Designing an antibody against a DUF6922 protein

The surface this antibody covers is largely helical: one stretch of the target presents histidine, glutamate, asparagine, tyrosine and arginine side chains, with a phenylalanine-bearing patch nearby. The target is a DUF6922 domain-containing protein from Candidatus Roizmanbacteria, and the binder is an Fv, made of heavy (VH) and light (VL) variable domains. All structures and binding effects described here are computed, and none has been measured.

Target sequence: MPNSLPLGFQKYFWDTDLKIINPKKNAVYVVERLLEWGDAKTIHWLENAYGRTYLKKIIIKTRRLSPKSANFYAHFYLINPKRILCLQKGFPQKQRTIWNRWVN

Starting design: VH: EVKLVESEGGLVQPGSSMKFSCTASGFKIENNANAWVRQVPGKGLEWVANIYRFPGSVDYLDSLKSRFIISRDNAKNILYLQMSSLKSEDTATYYCARQGYSRVLDYWGQGTTLTVSS VL: DIVMTQSQKFMSTSVGDRVSVTCKASQNVLGYLAWYQQKPGQSPKALIYSASSRASGVPDRFTGSGSGTDFTLTINNVQSEDLAYFCQQSRANDYTFGGGTKLEIK

Here is the predicted structure of the unmutated complex.
Amino acid sequence: MPNSLPLGFQKYFWDTDLKIINPKKNAVYVVERLLEWGDAKTIHWLENAYGRTYLKKIIIKTRRLSPKSANFYAHFYLINPKRILCLQKGFPQKQRTIWNRWVN
Amino acid sequence: EVKLVESEGGLVQPGSSMKFSCTASGFKIENNANAWVRQVPGKGLEWVANIYRFPGSVDYLDSLKSRFIISRDNAKNILYLQMSSLKSEDTATYYCARQGYSRVLDYWGQGTTLTVSS
Amino acid sequence: DIVMTQSQKFMSTSVGDRVSVTCKASQNVLGYLAWYQQKPGQSPKALIYSASSRASGVPDRFTGSGSGTDFTLTINNVQSEDLAYFCQQSRANDYTFGGGTKLEIK
């Protein structure tokens, strides 16, 4: 039950085994990934699983949406774009850790 | 077979509280979003509340959220609607429903009638 | 709120006819549009979701069409039952329903 992501979603979680992802405990991770990379079926799944109030809270606060995705969801869910962190003037488009610099 | 059955309705006085239950079979309510909708005489259908798969995620019609509480018991497979401070305008037939793809309400219970009258 | 308007509350028709029930949204619903049928003394039954997709078990004489703000449920070969039809949007967080259209079968 707790690890019940649809098997077809594995392609969106290229860095993690789907079986270890708990959609309740890891809700922010699941929602952020699926909003950025998912399709229409994925959005419908999210709406059934979490509801729009929770999804809108994540869209507003997240640091992990591209501007294209964030603008889409602002229109889609009737969110004032000025409330969305990823759309604020001067927001860094890339959330890279110091780790990435070391690897190169 | 998916089936939803609401508890018996009633006649209550204004200011009273009432709780409806909805027993589901053919699916687990914890694996799906579910709703309450009411049919108000003369006004038609009005959405009341949704509860989603993961705990703490609920939505209400704004005008009802101070008085109505949606909840569920996953072990018993029962959806609830707790209504308080009831008013005559809450008189309606109340339906529980399952939310399907594209947020359609794809299965409905038979309905249960609440009458709020002096 | 998104207001759903069904301008025809009643429509007279006969068995075998083709009837179009219309629904207008106060703003774009982005395809989050459903149609329900309600028979007397019964609960609503889903007919159409996503504006044009038939729900499971719904015969093809029911066709949903339209986009944006203007939607139509087309009913071919009307049956002899006294029925009501409701549209519903679910783009907004709150679902809203049209006032309904009742077919009066002669």

Numbering runs sequentially along each chain and follows no antibody scheme. Binder residues carry VH or VL, and unlabelled residues are the target's. Each design is built on and compared with the parent sequence, meaning the best so far.

Q: What does VH N31D do in CDR-H1?

A: Predicted affinity increases. VH Asn31 only grazes Met1, and the aspartate similarly brushes Pro2 and Asn48. Elsewhere, VH Glu30 settles against Pro2 and VL Tyr32 against Arg52, so the benefit may be indirect. The mutation is carried forward.

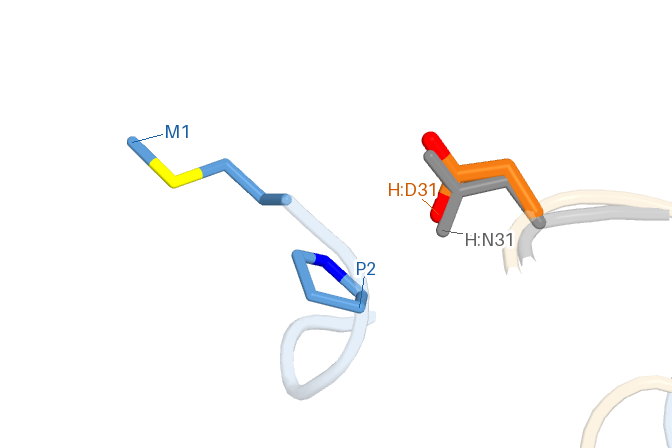
VH N31D beside Met1 and Pro2, with the old side chain gray, the new one orange and target residues blue. The close-ups each come from a single predicted structure, whose polar contacts are dashed; the text follows the consensus of the predictions, so the two can differ.

Q: How do VL R91Y and VL N93D fare together in CDR-L3?

A: The modelled interface deteriorates sharply. VL Arg91 hydrogen-bonds to the His75 backbone and rests on Leu78. Tyrosine bonds to the Phe76 backbone instead and adds packing against Arg52 and Phe76. VL Asp93 trades the asparagine's hydrogen bond to Thr53 for a salt bridge with Lys56, while the VL Ser90 backbone loses its bond to Arg52. The new contacts apparently fail to compensate, and neither mutation is kept.

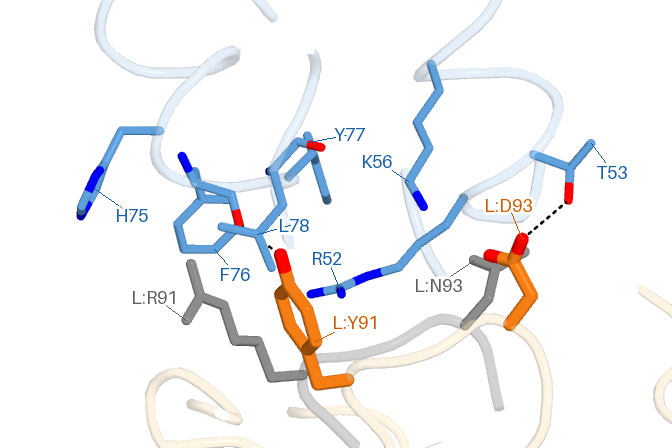
VL R91Y and VL N93D with Arg52, Thr53, Lys56, His75, Phe76 and Leu78.

Q: What about VL R91Y alone?

A: Predicted binding is greatly reduced, so this mutation suffices to harm the present parent sequence, which stays. Again the hydrogen bond moves from His75 to Phe76, the ring adds packing, and VL Ser90 releases Arg52. Extra packing does not guarantee a better prediction.

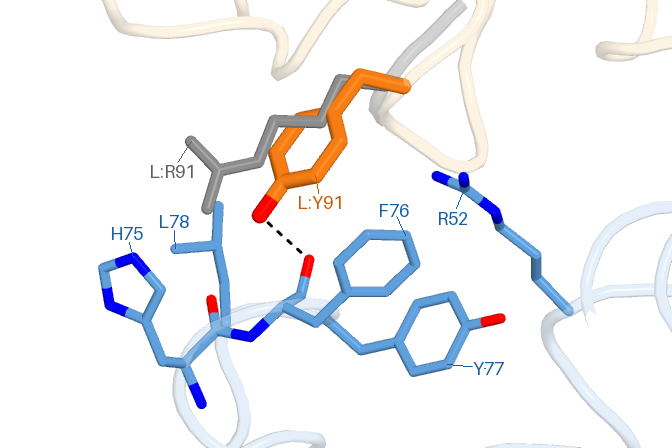
VL R91Y among Arg52, His75, Phe76 and Leu78.

Q: What follows from VH R53I with VL Y32D?

A: Predicted affinity decreases steeply, and both are dropped. In CDR-H2, isoleucine preserves the backbone pairing with Ala49 but loses the arginine's hydrogen bond to the Pro2 backbone. In CDR-L1, VL Tyr32 lies against His44, Glu47, Arg52 and Phe76 and hydrogen-bonds to Glu47 and Arg52, whereas aspartate offers only a salt bridge to Arg52. VL Leu30 also leaves Phe76. Losing the broad ring is a plausible cause, though neither mutation is tested alone.

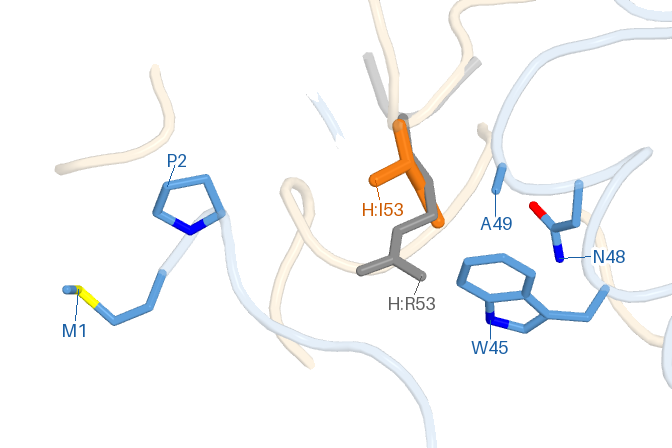
VH R53I near Pro2, Trp45, Asn48 and Ala49.

Q: How does a design with VH A33M and VH S102T compare?

A: Predicted binding is reduced, so the parent sequence stands. Methionine still touches Asn48, but the backbone hydrogen bonds to that residue from VH Ala33 and VH Gln99 disappear. VH Thr102 loses the serine's faint contact with His44. Although VH Arg103 gains a salt bridge to Glu47, the bulkier methionine may stop the backbone from approaching Asn48 closely.

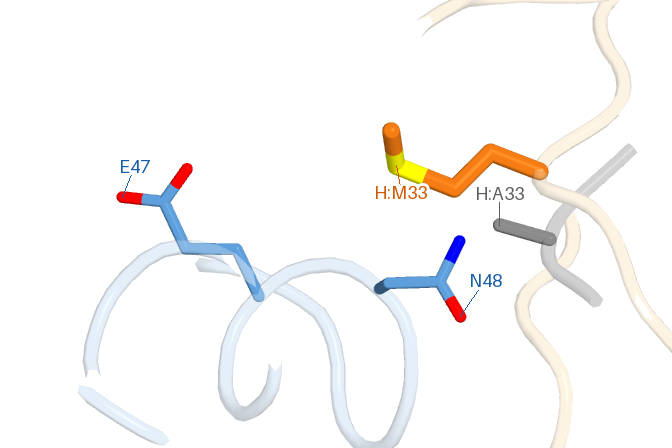
VH A33M next to Glu47 and Asn48.

Q: What happens with VH D59T and VL Y32F?

A: The modelled interface deteriorates greatly, and neither is retained. VH Asp59 hydrogen-bonds to Thr53, which threonine hardly reaches. Lacking the tyrosine hydroxyl, VL Phe32 loses the bonds to Glu47 and Arg52 and rests only on Phe76. VH Gln99 also lets go of Asn48. Any of these polar losses could contribute.

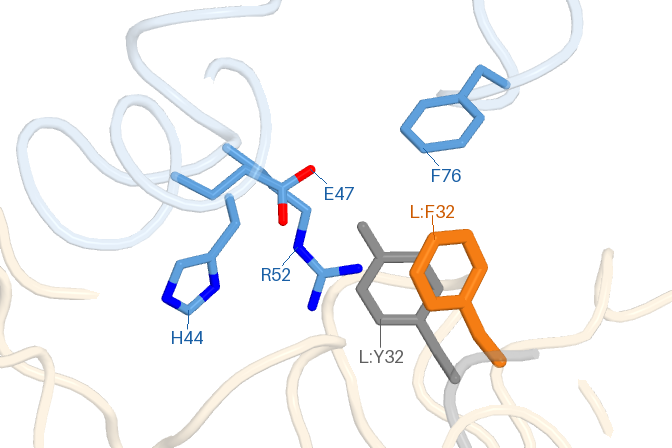
VL Y32F with His44, Glu47, Arg52 and Phe76.

Q: And VH Y52K combined with VL R91V?

A: Predicted affinity decreases greatly, and both are discarded. In the parent sequence, VH Tyr52 lies over Tyr50 and Gly51, while VL Arg91 engages Arg52, His75 and Leu78. The new design cannot be placed reliably on the target, so its contacts offer no explanation.

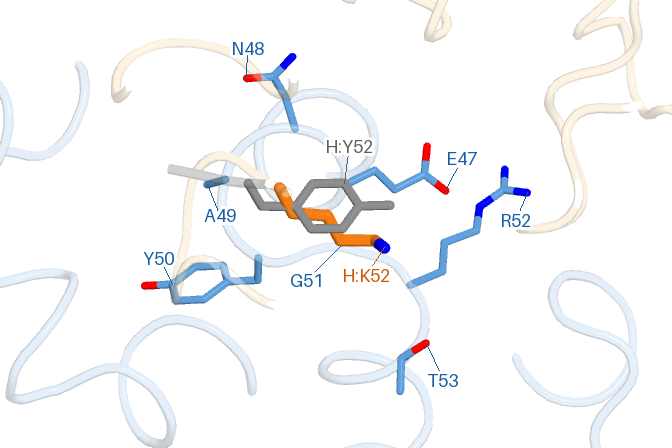
VH Y52K laid onto the earlier design's pose, near Tyr50, Gly51 and Arg52.

Q: What is the effect of VL S90R?

A: Predicted binding is essentially unchanged, and serine stays. Both residues bond to Arg52 through their backbone, which probably explains why such different side chains are tolerated.

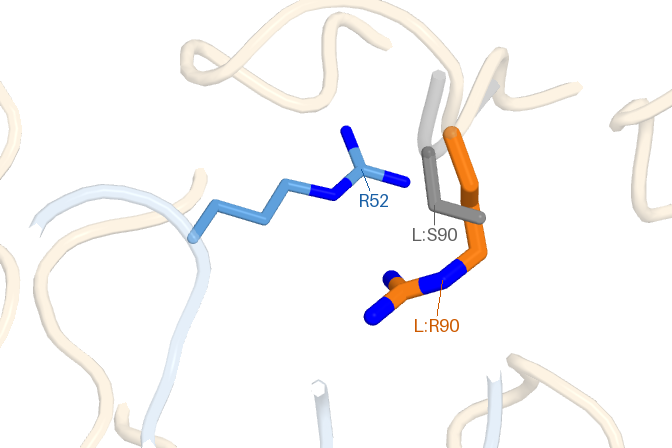
VL S90R beside Arg52.

Q: How does VL A92G fare?

A: The modelled interface holds about level. Alanine only skims Arg52, while glycine makes a backbone hydrogen bond to it. Added flexibility may offset that gain, and the mutation is not kept.

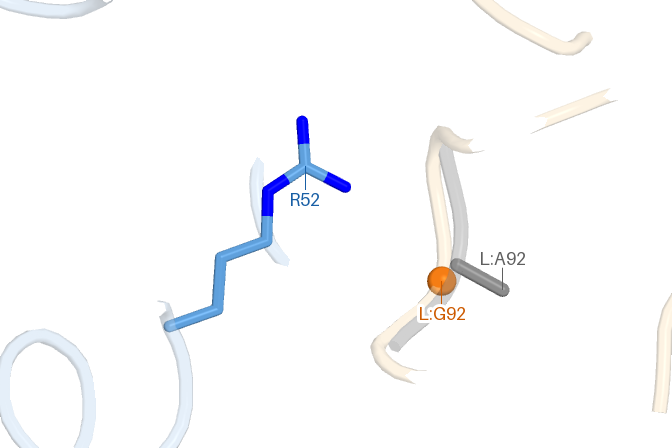
VL A92G beside Arg52.

Q: What comes of VH P55L with VL L30Y?

A: The modelled interface improves, and both join the parent sequence. VH Pro55 touches only Lys24, but leucine also reaches Ala27, Tyr50 and Tyr54, and neighbouring VH Phe54 gains Trp45. VL Tyr30 exchanges the leucine's packing against Phe76 for a hydrogen bond to His75, while VL Tyr32 loses its Glu47 bond and Arg52 packing. A branched hydrocarbon plausibly suits the target's alanine and aromatic rings, though the credit cannot be divided between the mutations.

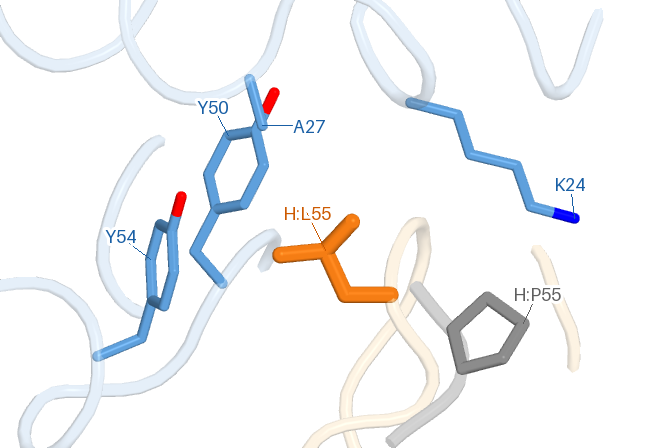
VH P55L among Lys24, Ala27, Tyr50 and Tyr54.

Q: What happens when VH S57N accompanies VL R91Y?

A: Predicted affinity increases, and both are carried forward. VH Asn57 bonds to the Tyr50 backbone, as serine does. VL Tyr91 gives up the arginine's contacts with His75 and Leu78, keeps a bond to the Phe76 backbone, and lies against Arg52 and Phe76. VL Tyr30 now meets Phe76 and VL Tyr32 regains its Glu47 bond, although VL Ser90 and VL Ala92 lose their bonds to Arg52.

VL Tyr91 makes much the same contacts as when it reduces predicted binding, so these do not explain the reversal. The changed parent sequence, including nearby VL Tyr30, may matter, as may VH Asn57.

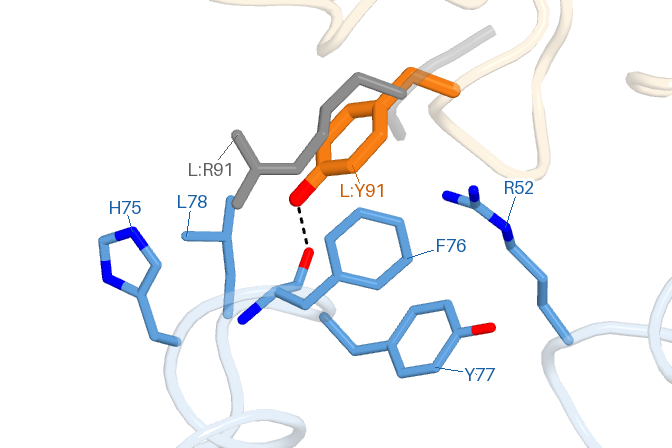
VL R91Y with Arg52, His75, Phe76 and Leu78.

Q: What does VH D31G do?

A: Predicted affinity stays about the same, and aspartate remains. Glycine loses most of the contact with Pro2, while VH Phe54 picks up Asn3. A negative charge seems unnecessary here.

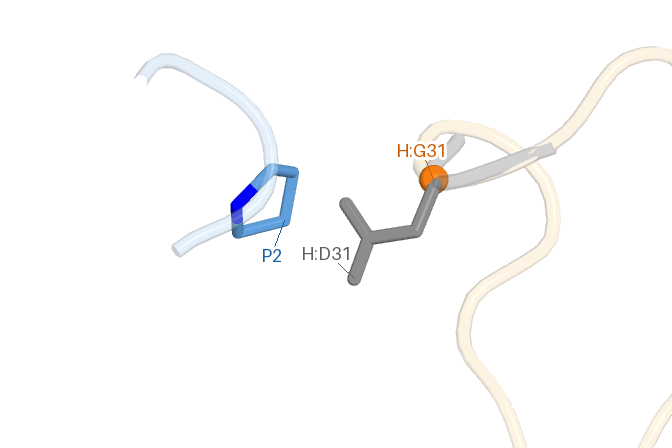
VH D31G beside Pro2.

Q: How does VH Y101F in CDR-H3 compare?

A: It leaves predicted binding about unchanged and is not adopted. Either ring rests against Lys41 and His44, suggesting that this hydroxyl adds little.

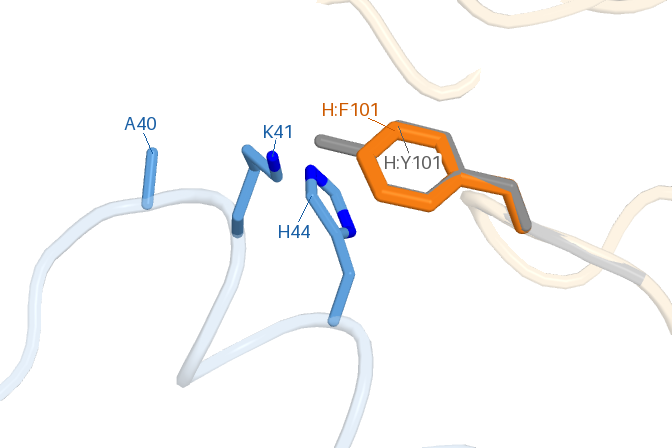
VH Y101F near Ala40, Lys41 and His44.

Q: What about VH D59Y with VH S102G?

A: Predicted binding is severely reduced, and neither is kept. No dependable bound structure emerges. Replacing the aspartate that bonds to Thr53 with a large ring may disrupt the fit, or glycine, replacing a serine that just brushes His44, may loosen CDR-H3.

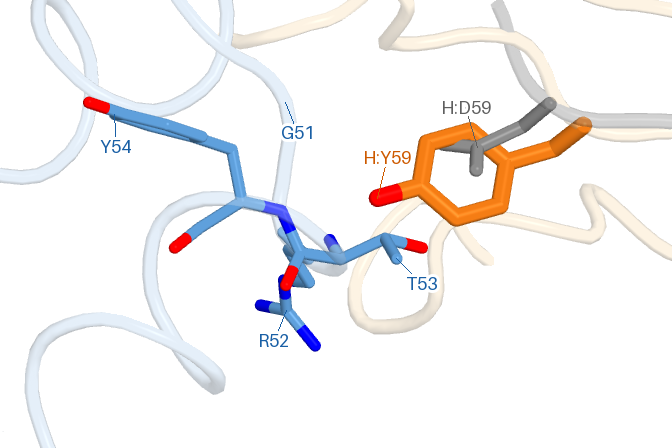
VH D59Y laid onto the earlier design's pose, near Gly51, Arg52, Thr53 and Tyr54.

Q: What is the effect of VL Y30W?

A: Predicted affinity holds roughly steady, and tyrosine stays. Tryptophan keeps the packing against Phe76 and extends it to His75, so either aromatic side chain appears adequate.

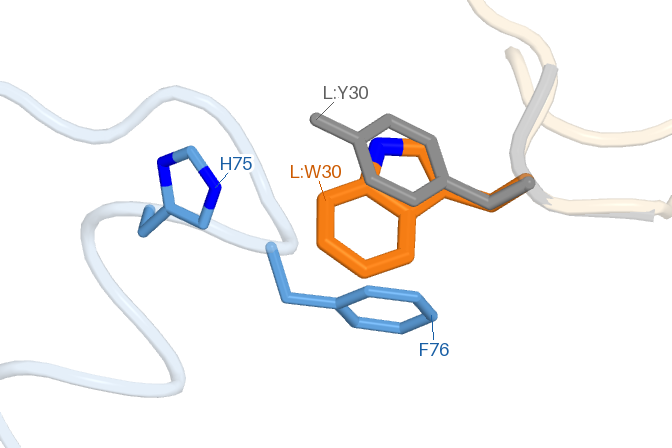
VL Y30W beside His75 and Phe76.

The best design overall carries VH N31D, VH P55L, VH S57N, VL L30Y and VL R91Y. Its predicted binding is greatly improved over the start, and its interface is modelled with confidence.

Final design: VH: EVKLVESEGGLVQPGSSMKFSCTASGFKIEDNANAWVRQVPGKGLEWVANIYRFLGNVDYLDSLKSRFIISRDNAKNILYLQMSSLKSEDTATYYCARQGYSRVLDYWGQGTTLTVSS VL: DIVMTQSQKFMSTSVGDRVSVTCKASQNVYGYLAWYQQKPGQSPKALIYSASSRASGVPDRFTGSGSGTDFTLTINNVQSEDLAYFCQQSYANDYTFGGGTKLEIK

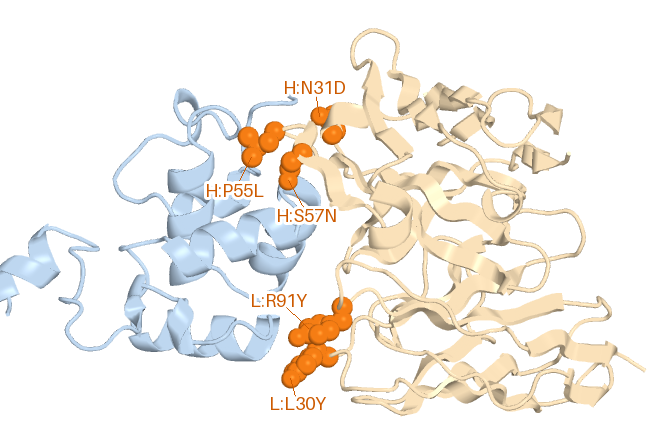
The whole final complex, with the target pale blue, the binder pale orange and side chains that differ from the start as orange spheres.

For this target, the predictions favor hydrophobic side chains in CDR-H2, with VH Tyr52, VH Phe54 and VH Leu55 covering Tyr50 and its surroundings. They also favor close hydrogen bonding: the backbones of a small VH Ala33 and of VH Gln99 to Asn48, the VH Arg53 backbone to Ala49, and short polar side chains at VH 57 and VH 59 to the Tyr50 backbone and Thr53. Aromatic rings suit VH 101 beside His44 and VL 30 beside Phe76. VL Tyr32 supplies both a ring and a hydroxyl for Glu47 and Arg52, while tyrosine at VL 91 is favored only in the final combination.

The predictions argue against bulk at VH 33, replacing VH Tyr52, VH Asp59 or VL Tyr32, and trading established contacts for a lone salt bridge, though each of these cautions rests on paired mutations.